# A nanobody against a putative pre-16S rRNA nuclease

An aspartate stood on a helix of the target, with an isoleucine one turn before it and a glutamate one turn after, so that greasy and charged surfaces lay side by side. The target was a putative pre-16S rRNA nuclease, or possibly one domain of it, from candidate division WOR_3 bacterium SM1_77, and the binder was a nanobody (VHH). All structures were computed, and every gain, loss or tie in binding was a prediction rather than a measurement.

Target sequence: MRIMAIDYGLKRVGVAITDALCTIAQPLLTIEPRSASALIKRLKCIAQENEVGLIILGNPLSLQGKSTEMSNRIERFLKKLRRSIDVEVVLWDERYVSKYAMNRMRSLGISGKKEEIDRIAAAIILDEYLESKRA

Starting nanobody: DVQLVESGGGLVQPGGSLRLSCAASESLSQVYMLAWYRQGPGEQRELVAVINMLDYTSYADSVKGRFTISRDNAKNMVYLLMSNLRPEDTAVYYCNRNPREPWGQGTQVTVSS

Predicted complex (target, then binder):
Amino acid sequence: MRIMAIDYGLKRVGVAITDALCTIAQPLLTIEPRSASALIKRLKCIAQENEVGLIILGNPLSLQGKSTEMSNRIERFLKKLRRSIDVEVVLWDERYVSKYAMNRMRSLGISGKKEEIDRIAAAIILDEYLESKRA
Amino acid sequence: DVQLVESGGGLVQPGGSLRLSCAASESLSQVYMLAWYRQGPGEQRELVAVINMLDYTSYADSVKGRFTISRDNAKNMVYLLMSNLRPEDTAVYYCNRNPREPWGQGTQVTVSS
């Protein structure tokens, strides 16, 4: 079973996935969804094609503290996704992301291509998750 | 697209050391993951070591404590320092950023018994 991470955003959603042994994360793709329903359909396909057993949902590219509006959007999306997919979905808590990883995410927002940034941010979430389970 | 070229292989006695190099054609600063794999005669290719953009590393159990992966973004290089080599480390070694992409020619490491 693989683990998938989602960097949730309004215009673009980054996706990363582990190998079958859950040892490393790789950026997979970036989605530009037309709607939440279209996004969920796409995520269900990706999860089925890759035998995903766990989904980590986050927004690691916060530039200045989370806004109340963005937090509400993530919560609403989480509820809709959980109702629509059979895979367990966990909200990633950014308080447990290392300072180094947060600094790397911020510098990506300054210097990287926008599509690549989103899927790289998803991979960072996933590797931070994997590291947290090893401790 | 980033091309990766392996070098530094050779013949070495058991207990010896080698450093493999992986030269990238473009900047590695935006490449999330870089890894070394190896394939022995008649065997499947296996992951040996990985380093990500955060400098997190992971190693196969068979090489922990003996091998060290590192990178130098200024030189666009990834290295695998191999110490205390054993005959079972004999393989073609490959550097790759995504195992779903085409593999290079690799570099042969031979540890004489």

Residues are numbered sequentially along each chain, not by an antibody convention. Each candidate was made from, and compared with, the best design so far, called the baseline.

## Y32R

The first candidate put arginine in place of Tyr32, in the nanobody's CDR1. The tyrosine lay against target Pro27, Ile120, Ala123, Ile124 and Asp127, and hydrogen-bonded to Asp127 and the Ala123 backbone.

The predicted effect was negative, and the candidate could not be placed reliably on the target. Arginine might have paired with Asp127, but the surroundings were mostly nonpolar and probably suited a ring better than a flexible, charged chain.

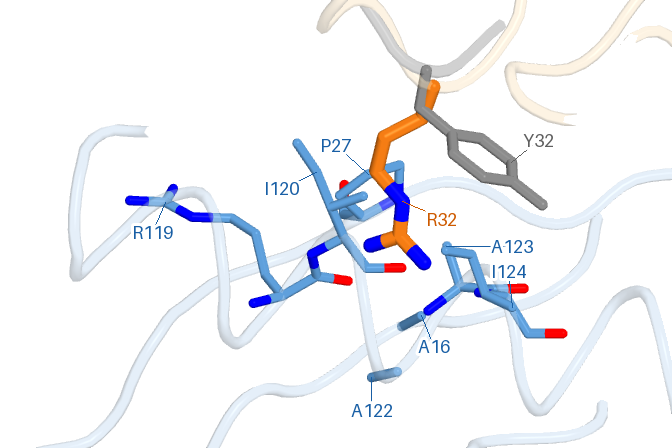
Y32R laid onto the baseline pose near target Pro27, Ile120, Ala123 and Ile124, with the old side chain gray, the new one orange and target residues blue. These views use one predicted model apiece and draw its polar contacts as dashes; the discussion ignores those that don't recur across predictions.

## Y32L and S58G

Here the same tyrosine became leucine, while CDR2 Ser58, which had no lasting contact with the target, became glycine.

This candidate was predicted to bind worse and gave no trustworthy pose. Leucine was hydrophobic but lacked the tyrosine's flat face and hydroxyl, and glycine may have loosened the backbone. Either could have been responsible.

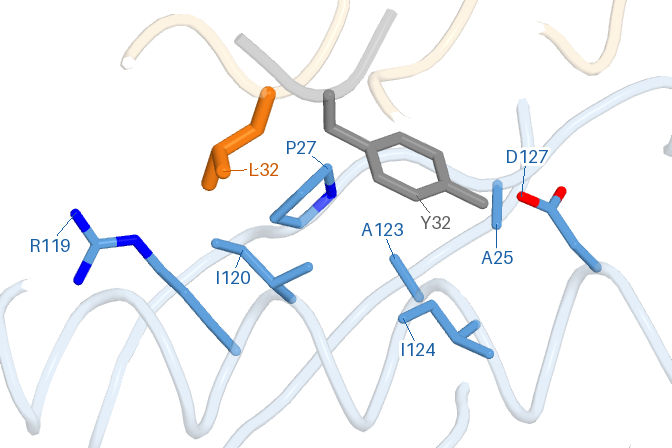
Y32L with target Pro27, Ile120, Ala123, Ile124 and Asp127.

## R100E

This mutation reversed a charge in CDR3, where Arg100 only grazed target Gln26 and Leu28.

The predicted effect was positive, and R100E entered the baseline. In a shifted pose, Glu100 formed a salt bridge with target Arg2, rested against Asp19 and hydrogen-bonded to the Ala20 backbone. The likely reason was that a carboxylate complemented both the arginine's charge and a backbone donor. Elsewhere, nanobody Leu54 took over from Met53 a backbone hydrogen bond to target Arg104.

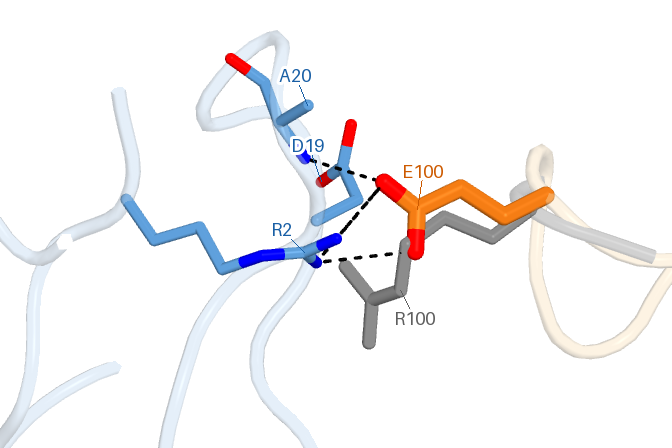
R100E with target Arg2, Asp19 and Ala20, the old binder laid onto the new pose.

## L54M and Y56Q

Both mutations fell in CDR2. Leu54, changed to methionine, had nestled among target Ala101, Arg104, Met105 and Ile124. Tyr56, changed to glutamine, made no steady contact in this baseline.

The pair was predicted to bind far worse, with no dependable pose. An unbranched, more mobile methionine may have fitted the helical surface less snugly, although its effect could not be separated from the glutamine's.

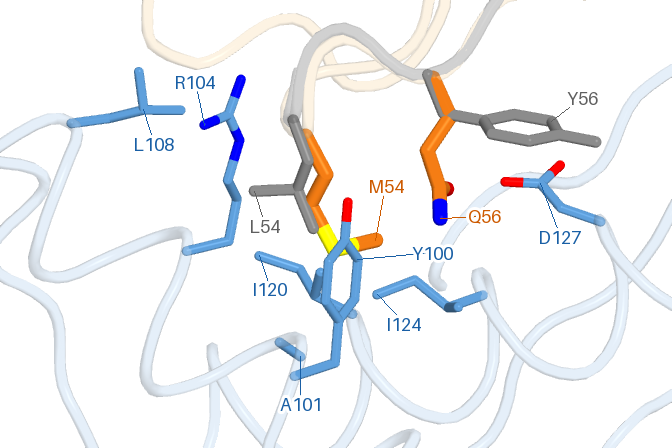
L54M and Y56Q laid onto the baseline pose, with target Tyr100, Ala101, Arg104, Ile124 and Asp127.

## Y32H and E100Q

Histidine replaced the nanobody's Tyr32, which still touched target Pro27, Ile120 and Ala123 and hydrogen-bonded to Asp127. Glutamine replaced Glu100, the partner of target Arg2.

The predicted effect was strongly negative, and no reliable complex emerged. Histidine offered a smaller, more polar ring, and glutamine kept glutamate's shape without its charge. Two separate parts of the interface had plausibly been weakened at once.

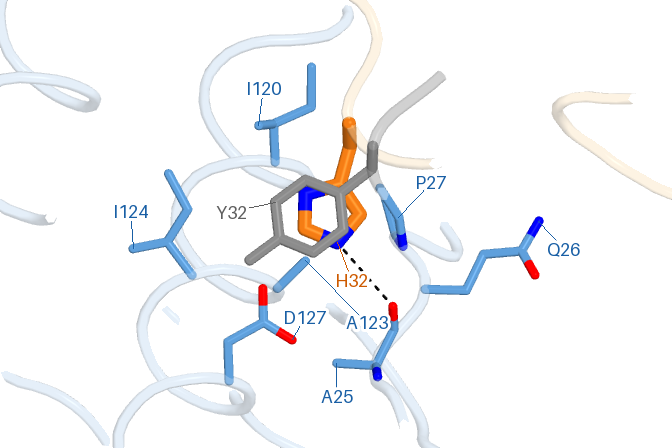
Y32H with target Pro27, Ile120, Ala123, Ile124 and Asp127.

## M33S and Y56S

Two large side chains became serine. CDR1 Met33 had leaned on target Ile24, whereas CDR2 Tyr56 had no persistent partner.

The candidate was predicted to bind far better, and both mutations were carried forward. Ser33 stayed against Ile24 and added a hydrogen bond to the backbone of target Ala25; Ser56 made no steady contact. Framework Tyr37 now touched and hydrogen-bonded to target Thr23, and nanobody Val50 regained a contact with Ile24. Removing bulk probably let the nanobody settle closer to this loop, though neither serine could be credited alone.

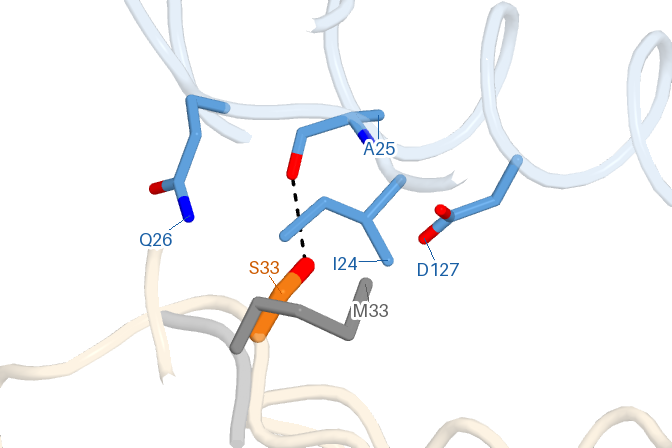
M33S with target Ile24, Ala25, Gln26 and Asp127.

## Q30Y and E100R

CDR1 Gln30, which brushed target Ile110 and Ser111, became tyrosine. In CDR3, Glu100, salt-bridged to target Arg2, reverted to arginine.

A large negative effect was predicted. The pose moved, and Tyr30 reached target Leu108, Ser111 and Lys113, hydrogen-bonding to the serine. Arg100 bonded to target Asn50 but sat near the like charge of Arg2, and the hydrogen bonds from nanobody Ser33 and Tyr37 disappeared. Trading attraction for repulsion probably outweighed whatever the new ring offered.

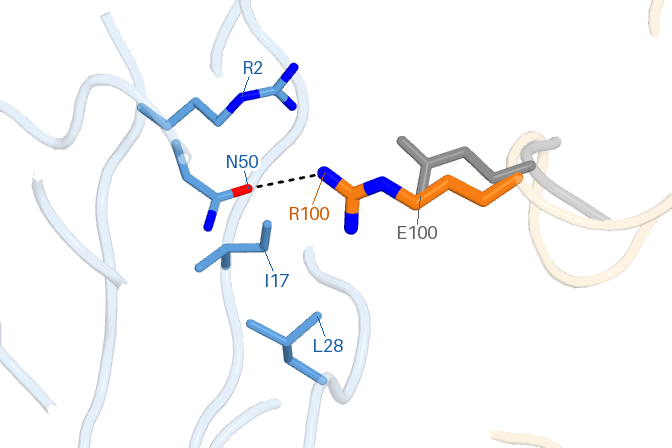
E100R with target Arg2, Ile17, Leu28 and Asn50, the old binder laid onto the new pose.

## D55N and S58V

In CDR2, asparagine replaced Asp55, which lay at the fringe of target Arg104 and Leu108. Valine replaced Ser58, by now hydrogen-bonded to target Glu131 and Arg134.

Predicted binding was essentially unchanged, and the baseline was kept. Asn55 remained peripheral, while Val58 lay against Glu131 and Arg134 without hydrogen bonds. Nanobody Leu54 gained target Leu108 but lost target Tyr100. Small gains and losses may have cancelled, or neither mutated position mattered much in this pose.

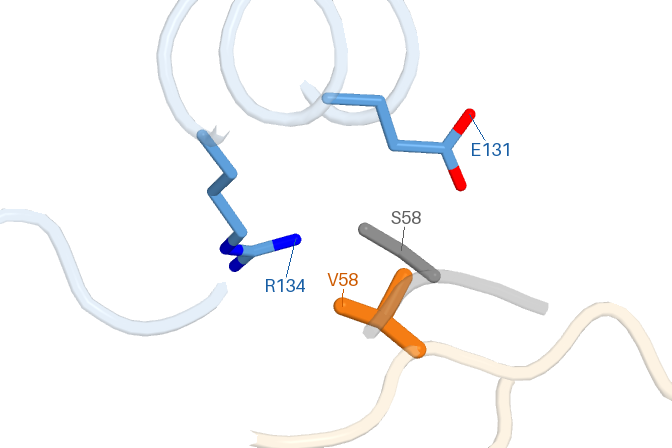
S58V with target Glu131 and Arg134.

## N52Y

CDR2 Asn52, which hydrogen-bonded to target Asp127, was enlarged to tyrosine.

This candidate was predicted to bind better and became the baseline. The ring lay along target Asp127 and Glu131, and Tyr52 hydrogen-bonded to Arg134. Its length apparently let it span successive turns of the helix, which asparagine could not do.

The pose shifted with it. Nanobody Ser33 now bonded to Asp127, and Ala35 met target Ile24. Tyr32 withdrew from target Pro27, Ile120 and Ala123, and nanobody Met53 took up the contact with Pro27.

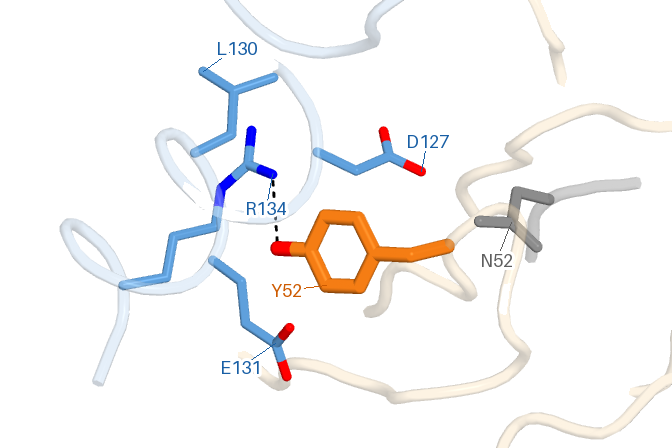
N52Y with target Asp127, Leu130, Glu131 and Arg134.

## S58N

Ser58 of CDR2, now simply resting against target Arg134, was changed to asparagine.

The predicted effect was negative. Asn58 touched both Glu131 and Arg134 without hydrogen-bonding to either. Nanobody Ala35 lost target Ile24, although Ser33 gained it and Tyr32 returned to target Pro27. The contacts did not clearly explain the decline.

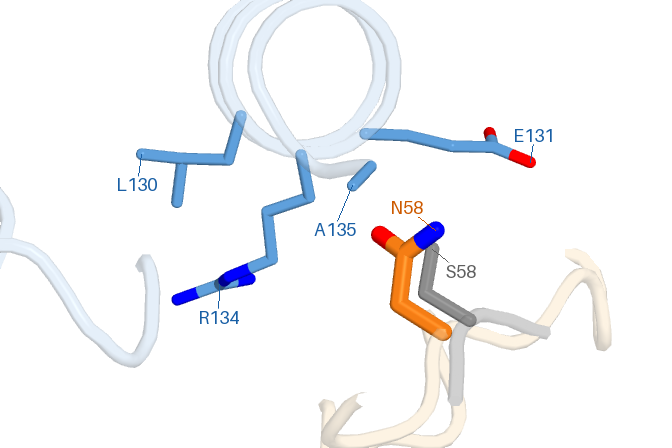
S58N with target Leu130, Glu131, Arg134 and Ala135.

## Q30V and L54F

Valine replaced CDR1 Gln30, which skimmed target Leu108 and Ile110. Phenylalanine replaced CDR2 Leu54, seated against target Tyr100, Arg104 and Ile124.

The nanobody was predicted to bind much worse. Val30 found no steady partner, and Phe54 kept Arg104 and Ile124 but exchanged Tyr100 for Ala101. Nanobody Met53 lost target Pro27, and a hydrogen bond to target Gln26 passed from the backbone of nanobody Arg97 to Asn98. The rigid ring may have been a poor fit for the leucine's place, but the valine's share was unknown.

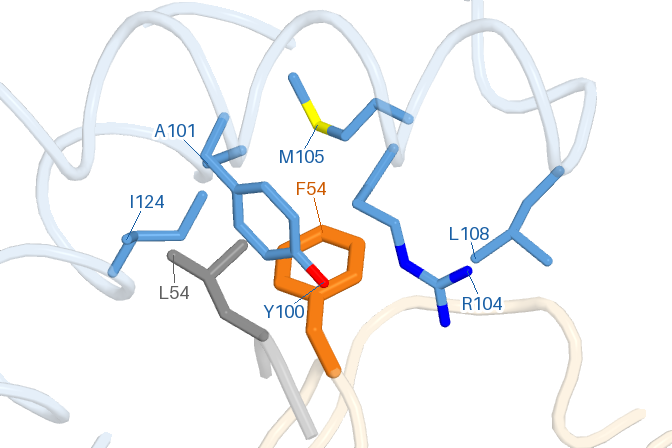
L54F with target Tyr100, Ala101, Arg104 and Ile124.

## A35R and Y52R

Arginine was introduced at CDR1 Ala35, which touched target Ile24, and at CDR2 Tyr52, which ran along target Asp127 and Glu131 to Arg134.

The predicted effect was heavily negative, and no credible pose was found. Arg35 probably crowded a close, nonpolar contact. Arg52 might have complemented the acids, but it gave up the ring and could have brought positive charge toward Arg134.

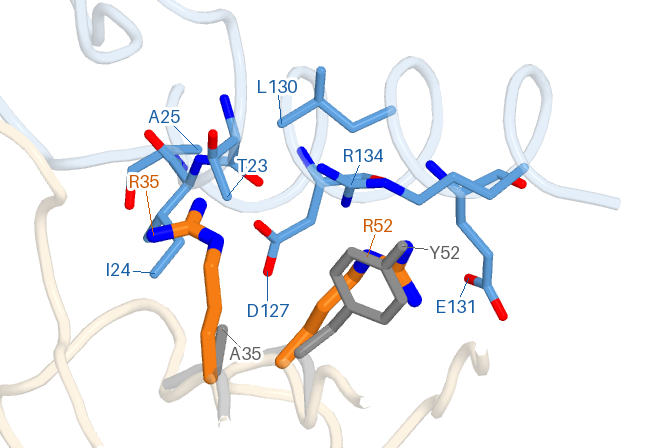
A35R and Y52R laid onto the baseline pose, with target Ile24, Asp127, Glu131 and Arg134.

## E100G

Glycine removed the side chain of CDR3 Glu100, which engaged target Arg2, Asp19 and the Ala20 backbone.

This mutation alone was predicted to make binding far worse. Gly100 held no steady contact, and the pose shifted, costing nanobody Tyr52 its hold on target Glu131 and Arg134, and Ser33 its bond to Asp127. The glutamate therefore seemed to anchor the whole orientation, in keeping with the poor predictions for candidates that had exchanged it for glutamine or arginine.

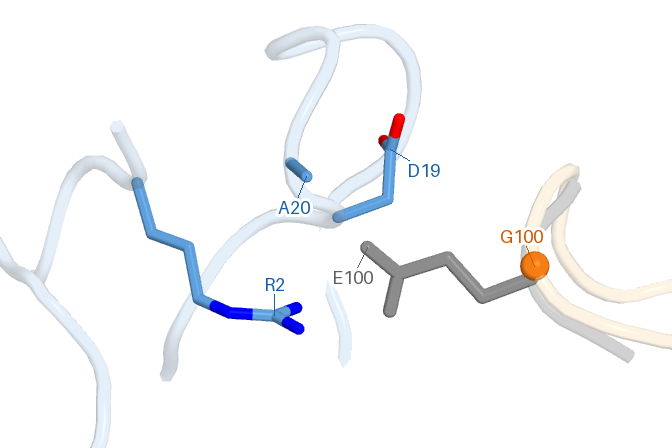
E100G with target Arg2, Asp19 and Ala20.

## L54V

CDR2 Leu54, in contact with target Tyr100, Arg104 and Ile124, was shortened to valine.

A large loss of binding was predicted. Val54 touched only Arg104, to which it also made a backbone hydrogen bond. The pose changed, returning nanobody Tyr32 to its former patch but pulling Ser33 from target Asp127 and Tyr52 from Glu131. Valine was probably too short to bridge the helices. Since the methionine and phenylalanine candidates had also fared badly, leucine's shape seemed to matter beyond its hydrophobicity.

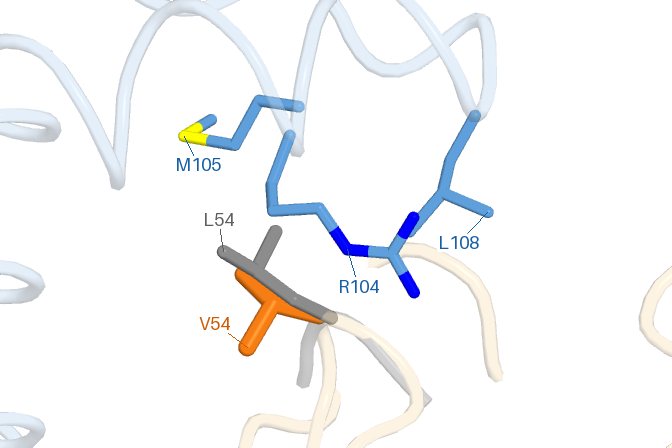
L54V with target Arg104, Met105 and Leu108, the old binder laid onto the new pose.

## Y52F

This mutation removed only the hydroxyl of CDR2 Tyr52, the residue that covered target Asp127 and Glu131 and hydrogen-bonded to Arg134.

The candidate was predicted to bind far worse. In an altered pose, Phe52 retained only Asp127. Nanobody Ser33 lost its bond to that aspartate, while Ala35 and Tyr37 lost their packing against target Ile24 and Thr23. The hydroxyl's link to Arg134 had probably held the ring, and with it the nanobody, in register.

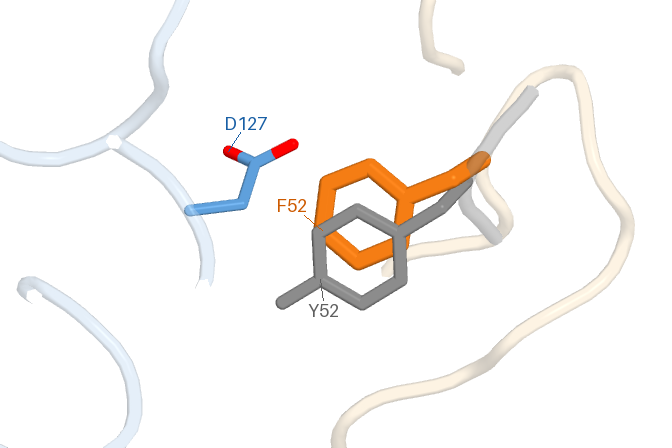
Y52F with target Asp127, the old binder laid onto the new pose.

## The best design and the preferences of the site

The best design carried M33S, N52Y, Y56S and R100E. It was predicted to bind far better than the starting nanobody, and its interface was modelled with confidence.

Final nanobody: DVQLVESGGGLVQPGGSLRLSCAASESLSQVYSLAWYRQGPGEQRELVAVIYMLDSTSYADSVKGRFTISRDNAKNMVYLLMSNLRPEDTAVYYCNRNPEEPWGQGTQVTVSS

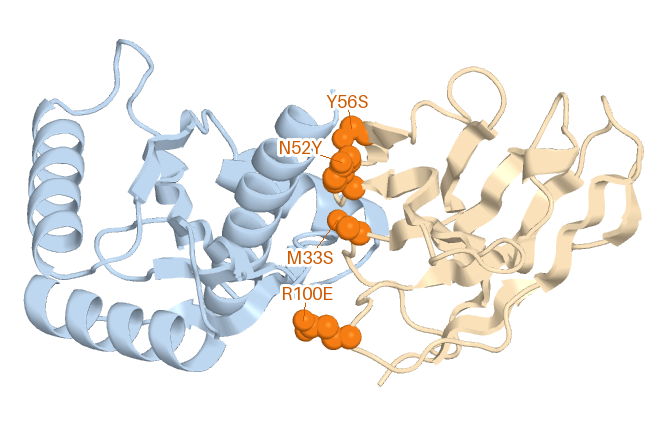
The final complex, with the target pale blue, the nanobody pale orange and the side chains that differ from the start as orange spheres.

The predictions favored an interface carried by three nanobody side chains. Position 100 called for glutamate, facing target Arg2 and the Ala20 backbone. Position 52 called for tyrosine, with its ring along target Asp127 and Glu131 and its hydroxyl toward Arg134. Position 54 called for leucine, fitted against target Tyr100, Arg104 and Ile124.

Around these, the predictions favored small residues. The serines at 33 and 56, introduced together, ended up hydrogen-bonded to target Asp127 and Glu131 respectively, while Ala35 and framework Tyr37 lay against the target's Ile24 and Thr23. Tyr32 was best left alone in the early poses, although it had no steady contact in the final one.

The clearest things to avoid, by these predictions, were removing or reversing the charge at nanobody position 100, shortening the leucine at 54 and dropping the hydroxyl at 52. Asparagine at 58 was also disfavored, as were arginines at 35 and 52 in combination.